The target is the ribonuclease VapC from Burkholderiaceae: MTVAAPNRFAVDSNVVVYLFSNDAAKADKAEALMACERSNPVISTQVMNEVTLVVSRKMGLSWPEIESILEDVEVLCEVVPLTLEVHKEARRVAAHYGFRFYDSCIIAFALLNDCDVLYSEDMHHGQVIFDRLTVVNPFL

The starting design is a 64-residue minibinder: MPKPAFGSPAWRRMMRREYQKRLRANQAAFARVAAGGSTIESDPRLRRLARMIRLFSLKVKATQ

Backbone model:
Amino acid sequence: MTVAAPNRFAVDSNVVVYLFSNDAAKADKAEALMACERSNPVISTQVMNEVTLVVSRKMGLSWPEIESILEDVEVLCEVVPLTLEVHKEARRVAAHYGFRFYDSCIIAFALLNDCDVLYSEDMHHGQVIFDRLTVVNPFL
Amino acid sequence: MPKPAFGSPAWRRMMRREYQKRLRANQAAFARVAAGGSTIESDPRLRRLARMIRLFSLKVKATQ
Repeated sequence: MTVAAPNRFAVDSNVVVYLFSNDAAKADKAEALMACERSNPVISTQVMNEVTLVVSRKMGLSWPEIESILEDVEVLCEVVPLTLEVHKEARRVAAHYGFRFYDSCIIAFALLNDCDVLYSEDMHHGQVIFDRLTVVNPFL
Repeated sequence: MPKPAFGSPAWRRMMRREYQKRLRANQAAFARVAAGGSTIESDPRLRRLARMIRLFSLKVKATQ
């Protein structure tokens, strides 16, 4: 499925993590998304937490290296805190669609931040939520 | 300090500054690799740095 370039989009943590991976094909695709000419990707503070966990545990980076990566992400992305209102919307999404709750949280975050598209490897490609948000797997 | 709005003149100045900062901070490491005949691709740390610098470059270019 091809989606027109969105005006505002969210990315899941797996997209950000691929920037730092040895999988060049996926890293190139993540780079292309992050280089969007129209806007910066929107990410939650939970995405920042997940990036921190991955780079510290799986890549074995020192804290100065981790801080450098996080500074880069903060400059390149719009980082938005998670709120109670996102949690309330996540409950509505989960009840309506039956998604796993943490997937519902990511979707709710994108909805409440007015995103047209959510990029993630781990969700159902092409799913449209409330006629407002399209989930896209950019690695297909 | 709050980040400037995407695409604003202040945002463009910030991005150019951030790009140049990273380029300068890593120039010696990249020059050493080039002089020694090895490749950035052989060192995962250098590969990551090069990718991030390229991404900053693309954002600067896209919003000029």

The target site has a hydrophobic centre formed by L19, F20, M34, A35, V75 and L76. Around it lie the acidic residues D28, E31, E65, E71 and D72, and a loop running from C36 to N40. The binder lays its second helix across this surface, while its first helix meets target D72 and V75. All structures here are modelled, so every effect on binding is a prediction rather than a measurement.

The first candidate changes L to A at position 55, in the second helix, and ranks higher than the starting design. The leucine sits against target L19, M34, A35 and L76, whereas alanine contacts E31 and L76. The binder shifts, bringing its F6 onto target V75, L76 and C77 and releasing the hydrogen bonds of its K3. This repositioning may compensate for the smaller side chain. The candidate becomes the current lead.

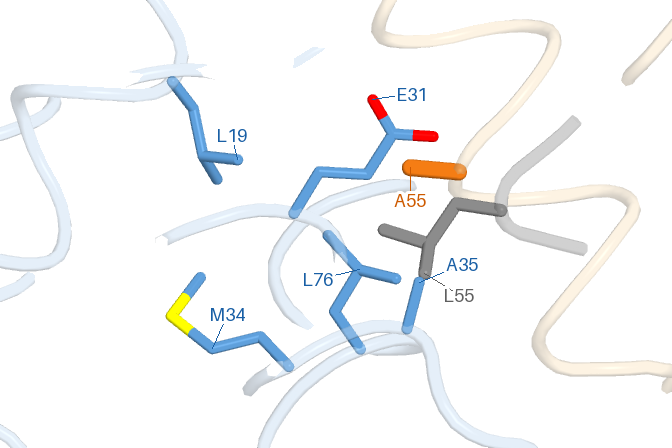
L to A at position 55 beside target L19, E31, M34, A35 and L76, with the old side chain gray, the new one orange and target residues blue. The close-ups each come from a single predicted structure, whose polar contacts are dashed; a bond that most other predictions lack is treated as absent in the text.

Changing K to H at position 59, further along that helix, is predicted to destabilize the complex severely. The lysine hydrogen-bonds to the backbone of target M34, C36, S39 and L76. With histidine the binder cannot be placed reliably, which suggests that this lead depends on the reach or charge of lysine.

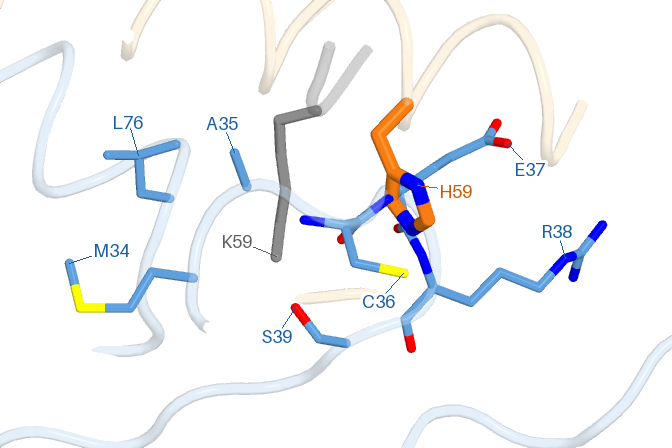
K to H at position 59, overlaid on the earlier pose, with target M34 to S39 and L76.

With L to S at position 49, also in the second helix, the modelled interaction gets stronger. The leucine rests on target M59 and L61, while serine has no lasting partner. The binder moves again, its K3 bonding to the backbone of target E74 and V75 as its F6 leaves V75, L76 and C77. The benefit may therefore come from the new placement. S49 joins A55 in the current lead.

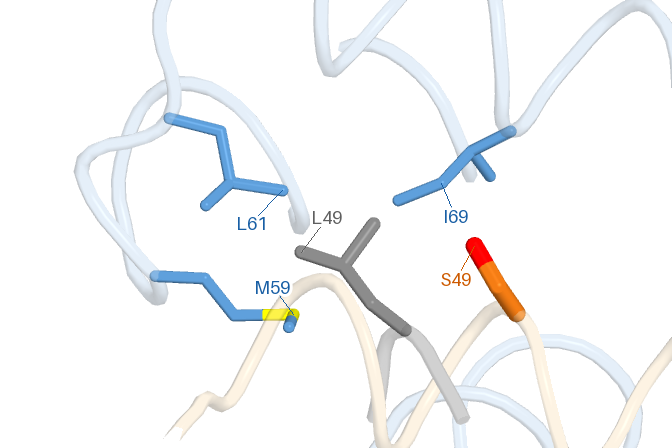
L to S at position 49, with target M59, L61 and I69.

A candidate with A to E at position 5, in the binder's N-terminal loop, scores far below the current lead. Neither residue holds a contact with the target, although binder K59 loses its bond to the backbone of target C36. Added negative charge may be unwelcome near an acidic site, but the contacts do not explain so large a drop.

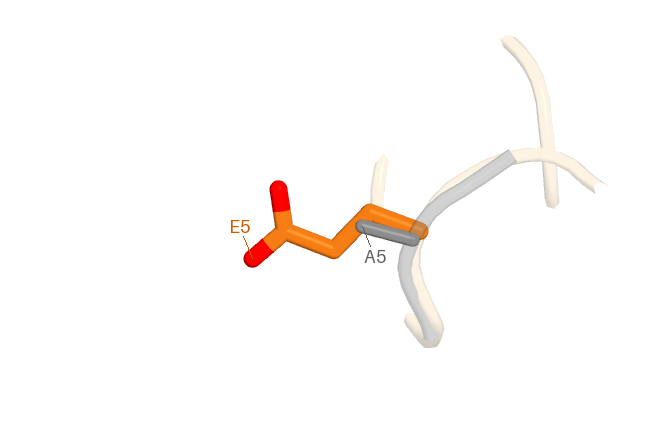
A to E at position 5, with no target residue near enough to draw.

Combining E to K at position 18, K to H at position 59 and A to R at position 62 is predicted to impair binding greatly. In the lead, binder E18 touches target V75, binder K59 bonds to the backbone of M34, C36 and S39, and binder A62 lies against E37. The variant has no trustworthy pose. Histidine is a plausible cause, given its earlier effect alone, but this candidate does not separate the mutations.

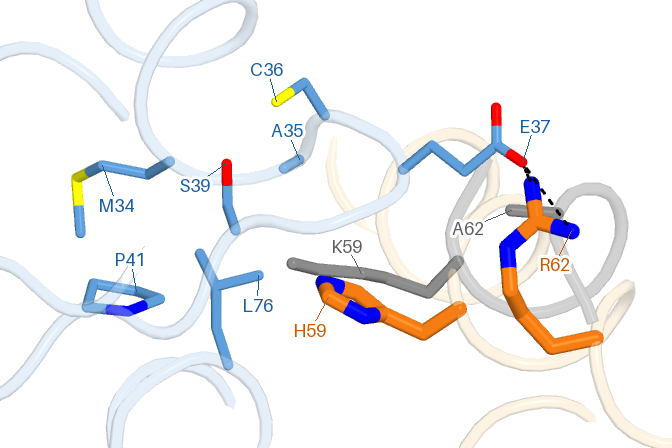
K to H at position 59 and A to R at position 62, with target M34 to E37, S39, P41 and L76.

Reverting A to L at position 55 ranks lower than the current lead. Alanine only grazes target E31 and A35, and leucine recovers its packing against L19, M34, A35 and L76. However, binder R48 loses its salt bridge to target E65, and binder K3 no longer rests on V75. Filling the hydrophobic patch seems to carry a cost elsewhere, and the lead keeps A55.

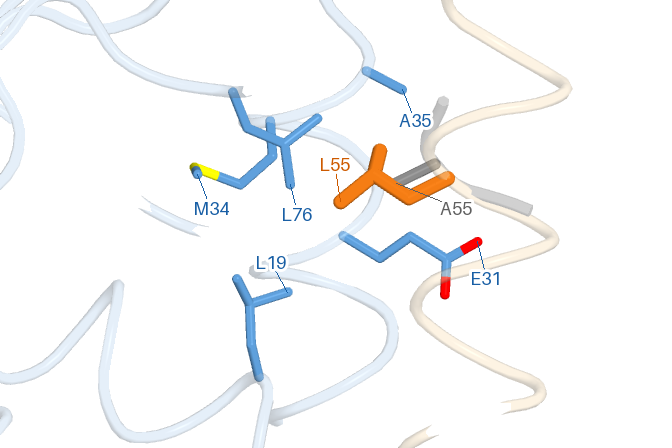
A to L at position 55, with target L19, E31, M34, A35 and L76.

When A to L at position 55 accompanies K to H at position 59 and A to R at position 62, the modelled interaction gets weaker. Leucine again meets target M34, A35 and L76, and arginine adds bonds to the backbone of A35 and C36. Histidine makes only glancing contact in place of the lysine's hydrogen bonds, and the salt bridge to target E65 is again lost. These losses may outweigh the gains.

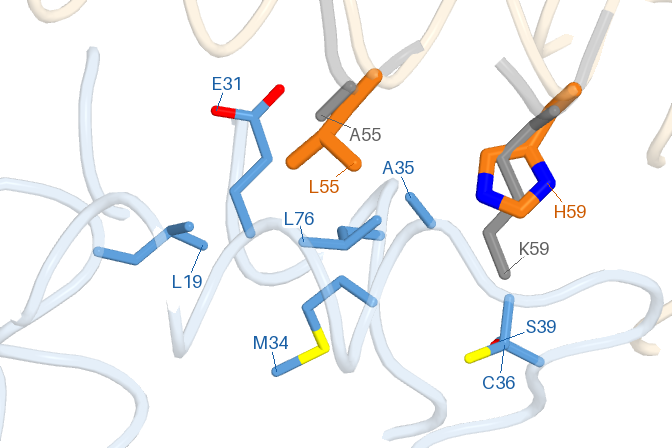
K to H at position 59 and A to L at position 55, with target L19, E31, M34 to C36, S39 and L76.

Together, E to K at position 18, A to L at position 55 and A to R at position 62 are predicted to stabilize the complex greatly. Leucine settles against target E31, M34, A35 and L76, and arginine bonds to the backbone of A35. Binder K18 touches target V75 as glutamate did, but the first helix around it engages more fully: its Y19 bonds to target N40 and leans on V75, and its R22 bonds to the backbone of S68. Binder K3 lets go of target E74 and V75. Reversing the charge at position 18 plausibly eases the helix's approach to target E71 and D72. All three mutations pass into the current lead, alongside S49.

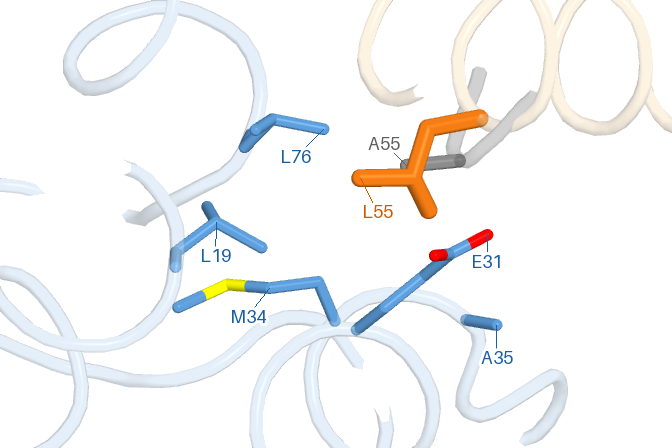
A to L at position 55, among target L19, E31, M34, A35 and L76.

Changing R to Y at position 48, in the second helix, leaves the ranking about level. Arginine lies against target F20 and M59, while tyrosine contacts F20 and I69 and hydrogen-bonds to D72. Losses elsewhere, including the bond from binder Y19 to target N40, may cancel this gain. The lead retains R48.

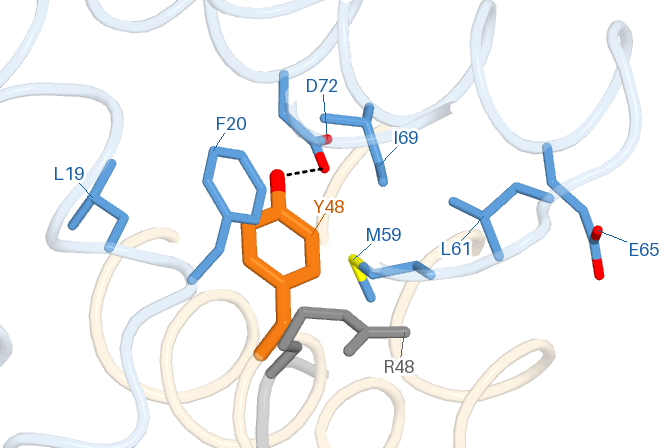
R to Y at position 48, with target residues including F20, M59, I69 and D72.

The combination of R to Y at position 22, R to W at position 48 and R to V at position 62 ranks far lower. Binder R22 forms salt bridges with target E71 and D72 and bonds to S68, whereas tyrosine engages only D72. Tryptophan covers target L19, F20 and I69, and valine merely brushes E37. Binder K18 and Y19 also leave target V75, so a loosened first helix is a likely contributor, though no single mutation can be blamed.

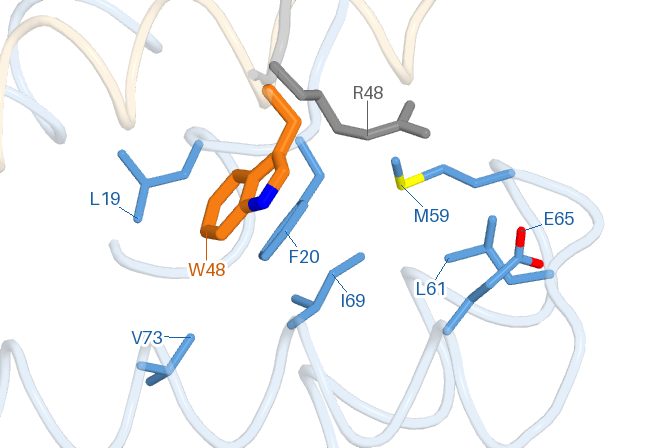
R to W at position 48, with target residues including L19, F20, M59 and I69.

A candidate carrying K to A at position 3, L to Y at position 58 and R to K at position 62 scores far below the current lead. Alanine gives up a faint contact with target E78. Tyrosine keeps the leucine's contact with target A35 and adds a bond to its backbone, while lysine loses the arginine's bond there but still touches E37. Binder Y19 also loses its bond to target N40. These modest changes do not readily account for the large decline.

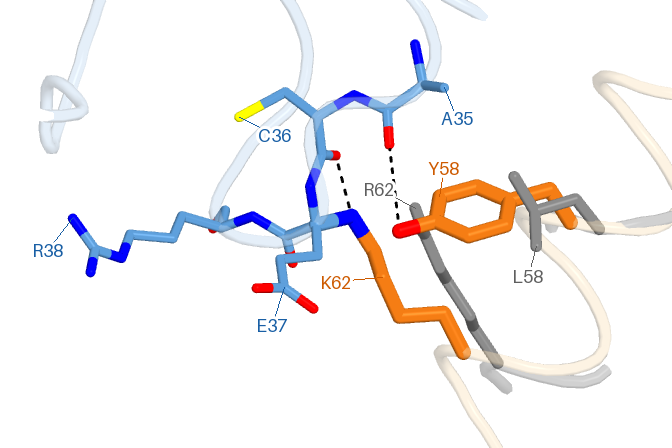
R to K at position 62 and L to Y at position 58, with target A35 to R38.

Returning R to A at position 62 leaves predicted binding essentially unchanged, and the lead keeps R62. The arginine's contacts with target A35 and E37 disappear, so they seem dispensable. This candidate also differs only by K18 from the one that restored L55 alone and ranked lower. The comparison points to the charge reversal at position 18 as the main source of the earlier large gain.

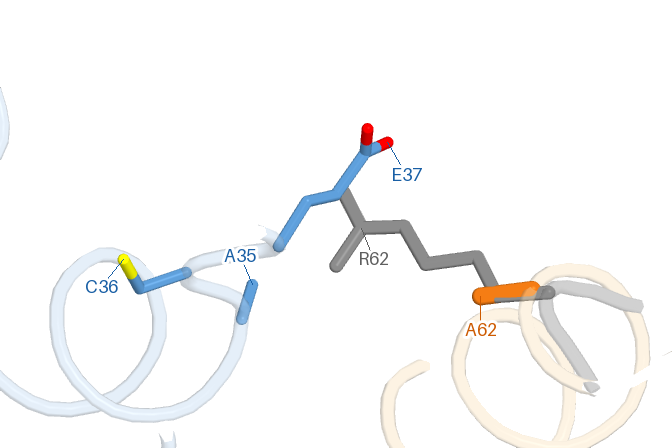
R to A at position 62, with target A35, C36 and E37.

With L to Q at position 58, the candidate scores about level with the current lead and is not adopted. Leucine rests on target A35, which glutamine scarcely reaches, suggesting that this peripheral packing contributes little.

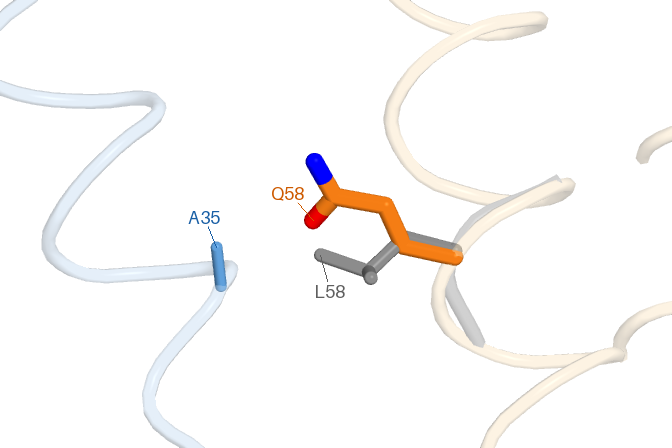
L to Q at position 58, with target A35.

Exchanging R to K at position 45, early in the second helix, makes little difference to the modelled interaction. Lysine turns a marginal contact with target E65 into a salt bridge, but binder R47 loses its bond to N22 and binder R51 leaves L19. The effects may offset one another, and R45 stays.

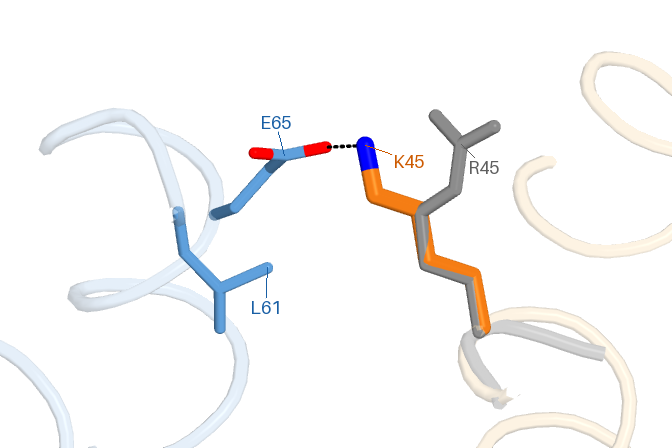
R to K at position 45, with target L61 and E65.

Made in the current lead, K to H at position 59 ranks about the same and is not carried forward. Here lysine bonds only to the backbone of target M34 and to N40, and histidine preserves the M34 bond. Both earlier histidine variants that lacked a reliable pose carried A55. With L55 present and the first helix better engaged, the binder may depend less on position 59.

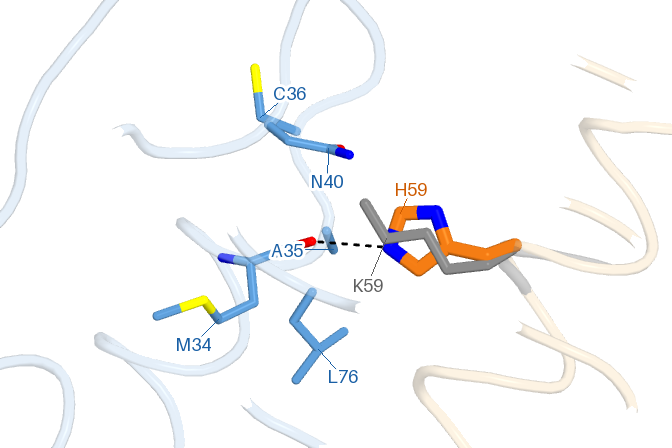
K to H at position 59, with target M34, A35, C36, N40 and L76.

Introducing R to K at position 47, R to F at position 51 and F to N at position 56 is predicted to impair binding severely. In the lead, binder R47 bonds to target N22, binder R51 forms salt bridges with D28 and E31, and binder F56 lies on D72, V75 and L76. No dependable placement emerges for the variant. Removing both a charge partner and a hydrophobic anchor is a reasonable explanation, although their shares are unknown.

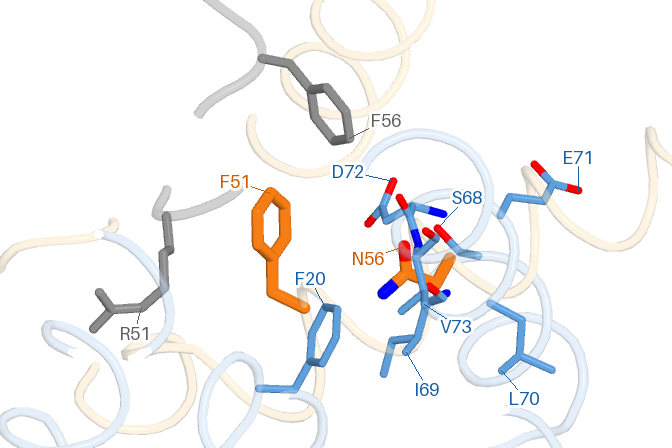
R to F at position 51 and F to N at position 56, overlaid on the earlier pose, with target F20 and S68 to V73.

With K to Y at position 3, R to I at position 22 and L to F at position 58, the modelled interaction gets much weaker. Tyrosine trades a faint contact with target E78 for packing against E74, and phenylalanine stays on A35. Isoleucine keeps none of the arginine's contacts with target S68, E71, D72 and V75. Binder K18 gains a salt bridge to D72, but binder Y19 and N26 lose their hydrogen bonds to the target. Loss of the R22 network is the likeliest cause, though it is not isolated.

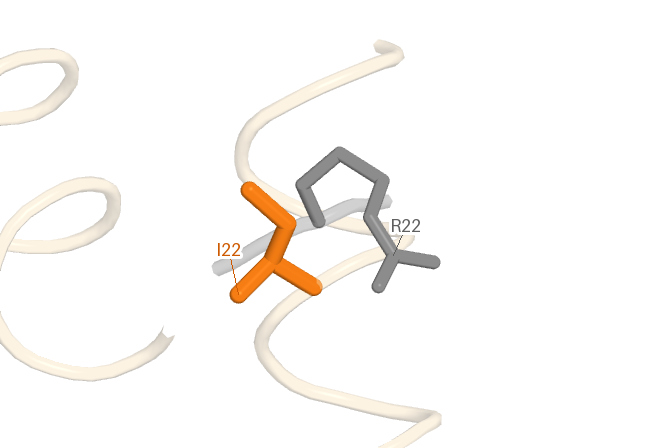
R to I at position 22, with the old binder overlaid on the new pose and no target residue near enough to draw.

The best design overall ranks far higher than the start. It carries E to K at position 18, L to S at position 49 and A to R at position 62, with leucine restored at position 55.

Its sequence is: MPKPAFGSPAWRRMMRRKYQKRLRANQAAFARVAAGGSTIESDPRLRRSARMIRLFSLKVKRTQ

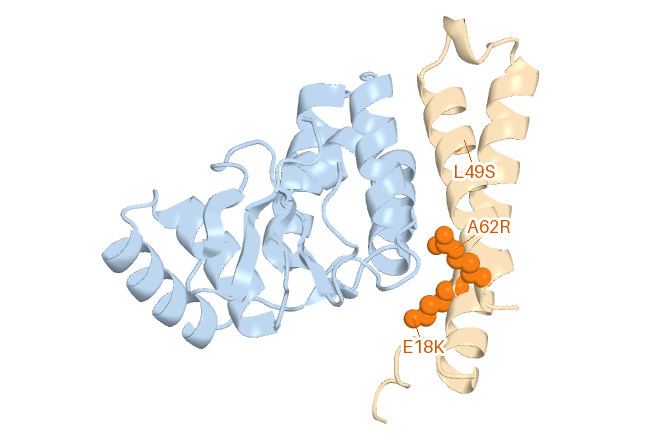
The final complex, with the target pale blue, the binder pale orange and the side chains that differ from the start as orange spheres.

The predictions favor a binder that covers this target's hydrophobic centre and meets its acidic border with positive charge. On the binder's second helix, M52, L55 and F56 supply the nonpolar surface, and R51 and R54 pair with the acidic patch at target D28 and E31. The preferred size at position 55 may depend on context, since alanine outranks leucine while the binder carries E18. On the first helix, the predictions favor lysine over glutamate at position 18, with Y19 reaching target N40 and V75 and an arginine at position 22 bridging E71 and D72.

Serine is preferred to leaucine at binder position 49, and lysine is the safer choice at position 59, where it bonds to the target backbone. Positions 45, 48, 58 and 62 tolerate the single mutations tried. The predictions argue against glutamate at position 5, histidine at position 59 alongside A55, and replacing R22, R51 or F56, although the evidence for those three comes only from combined mutations.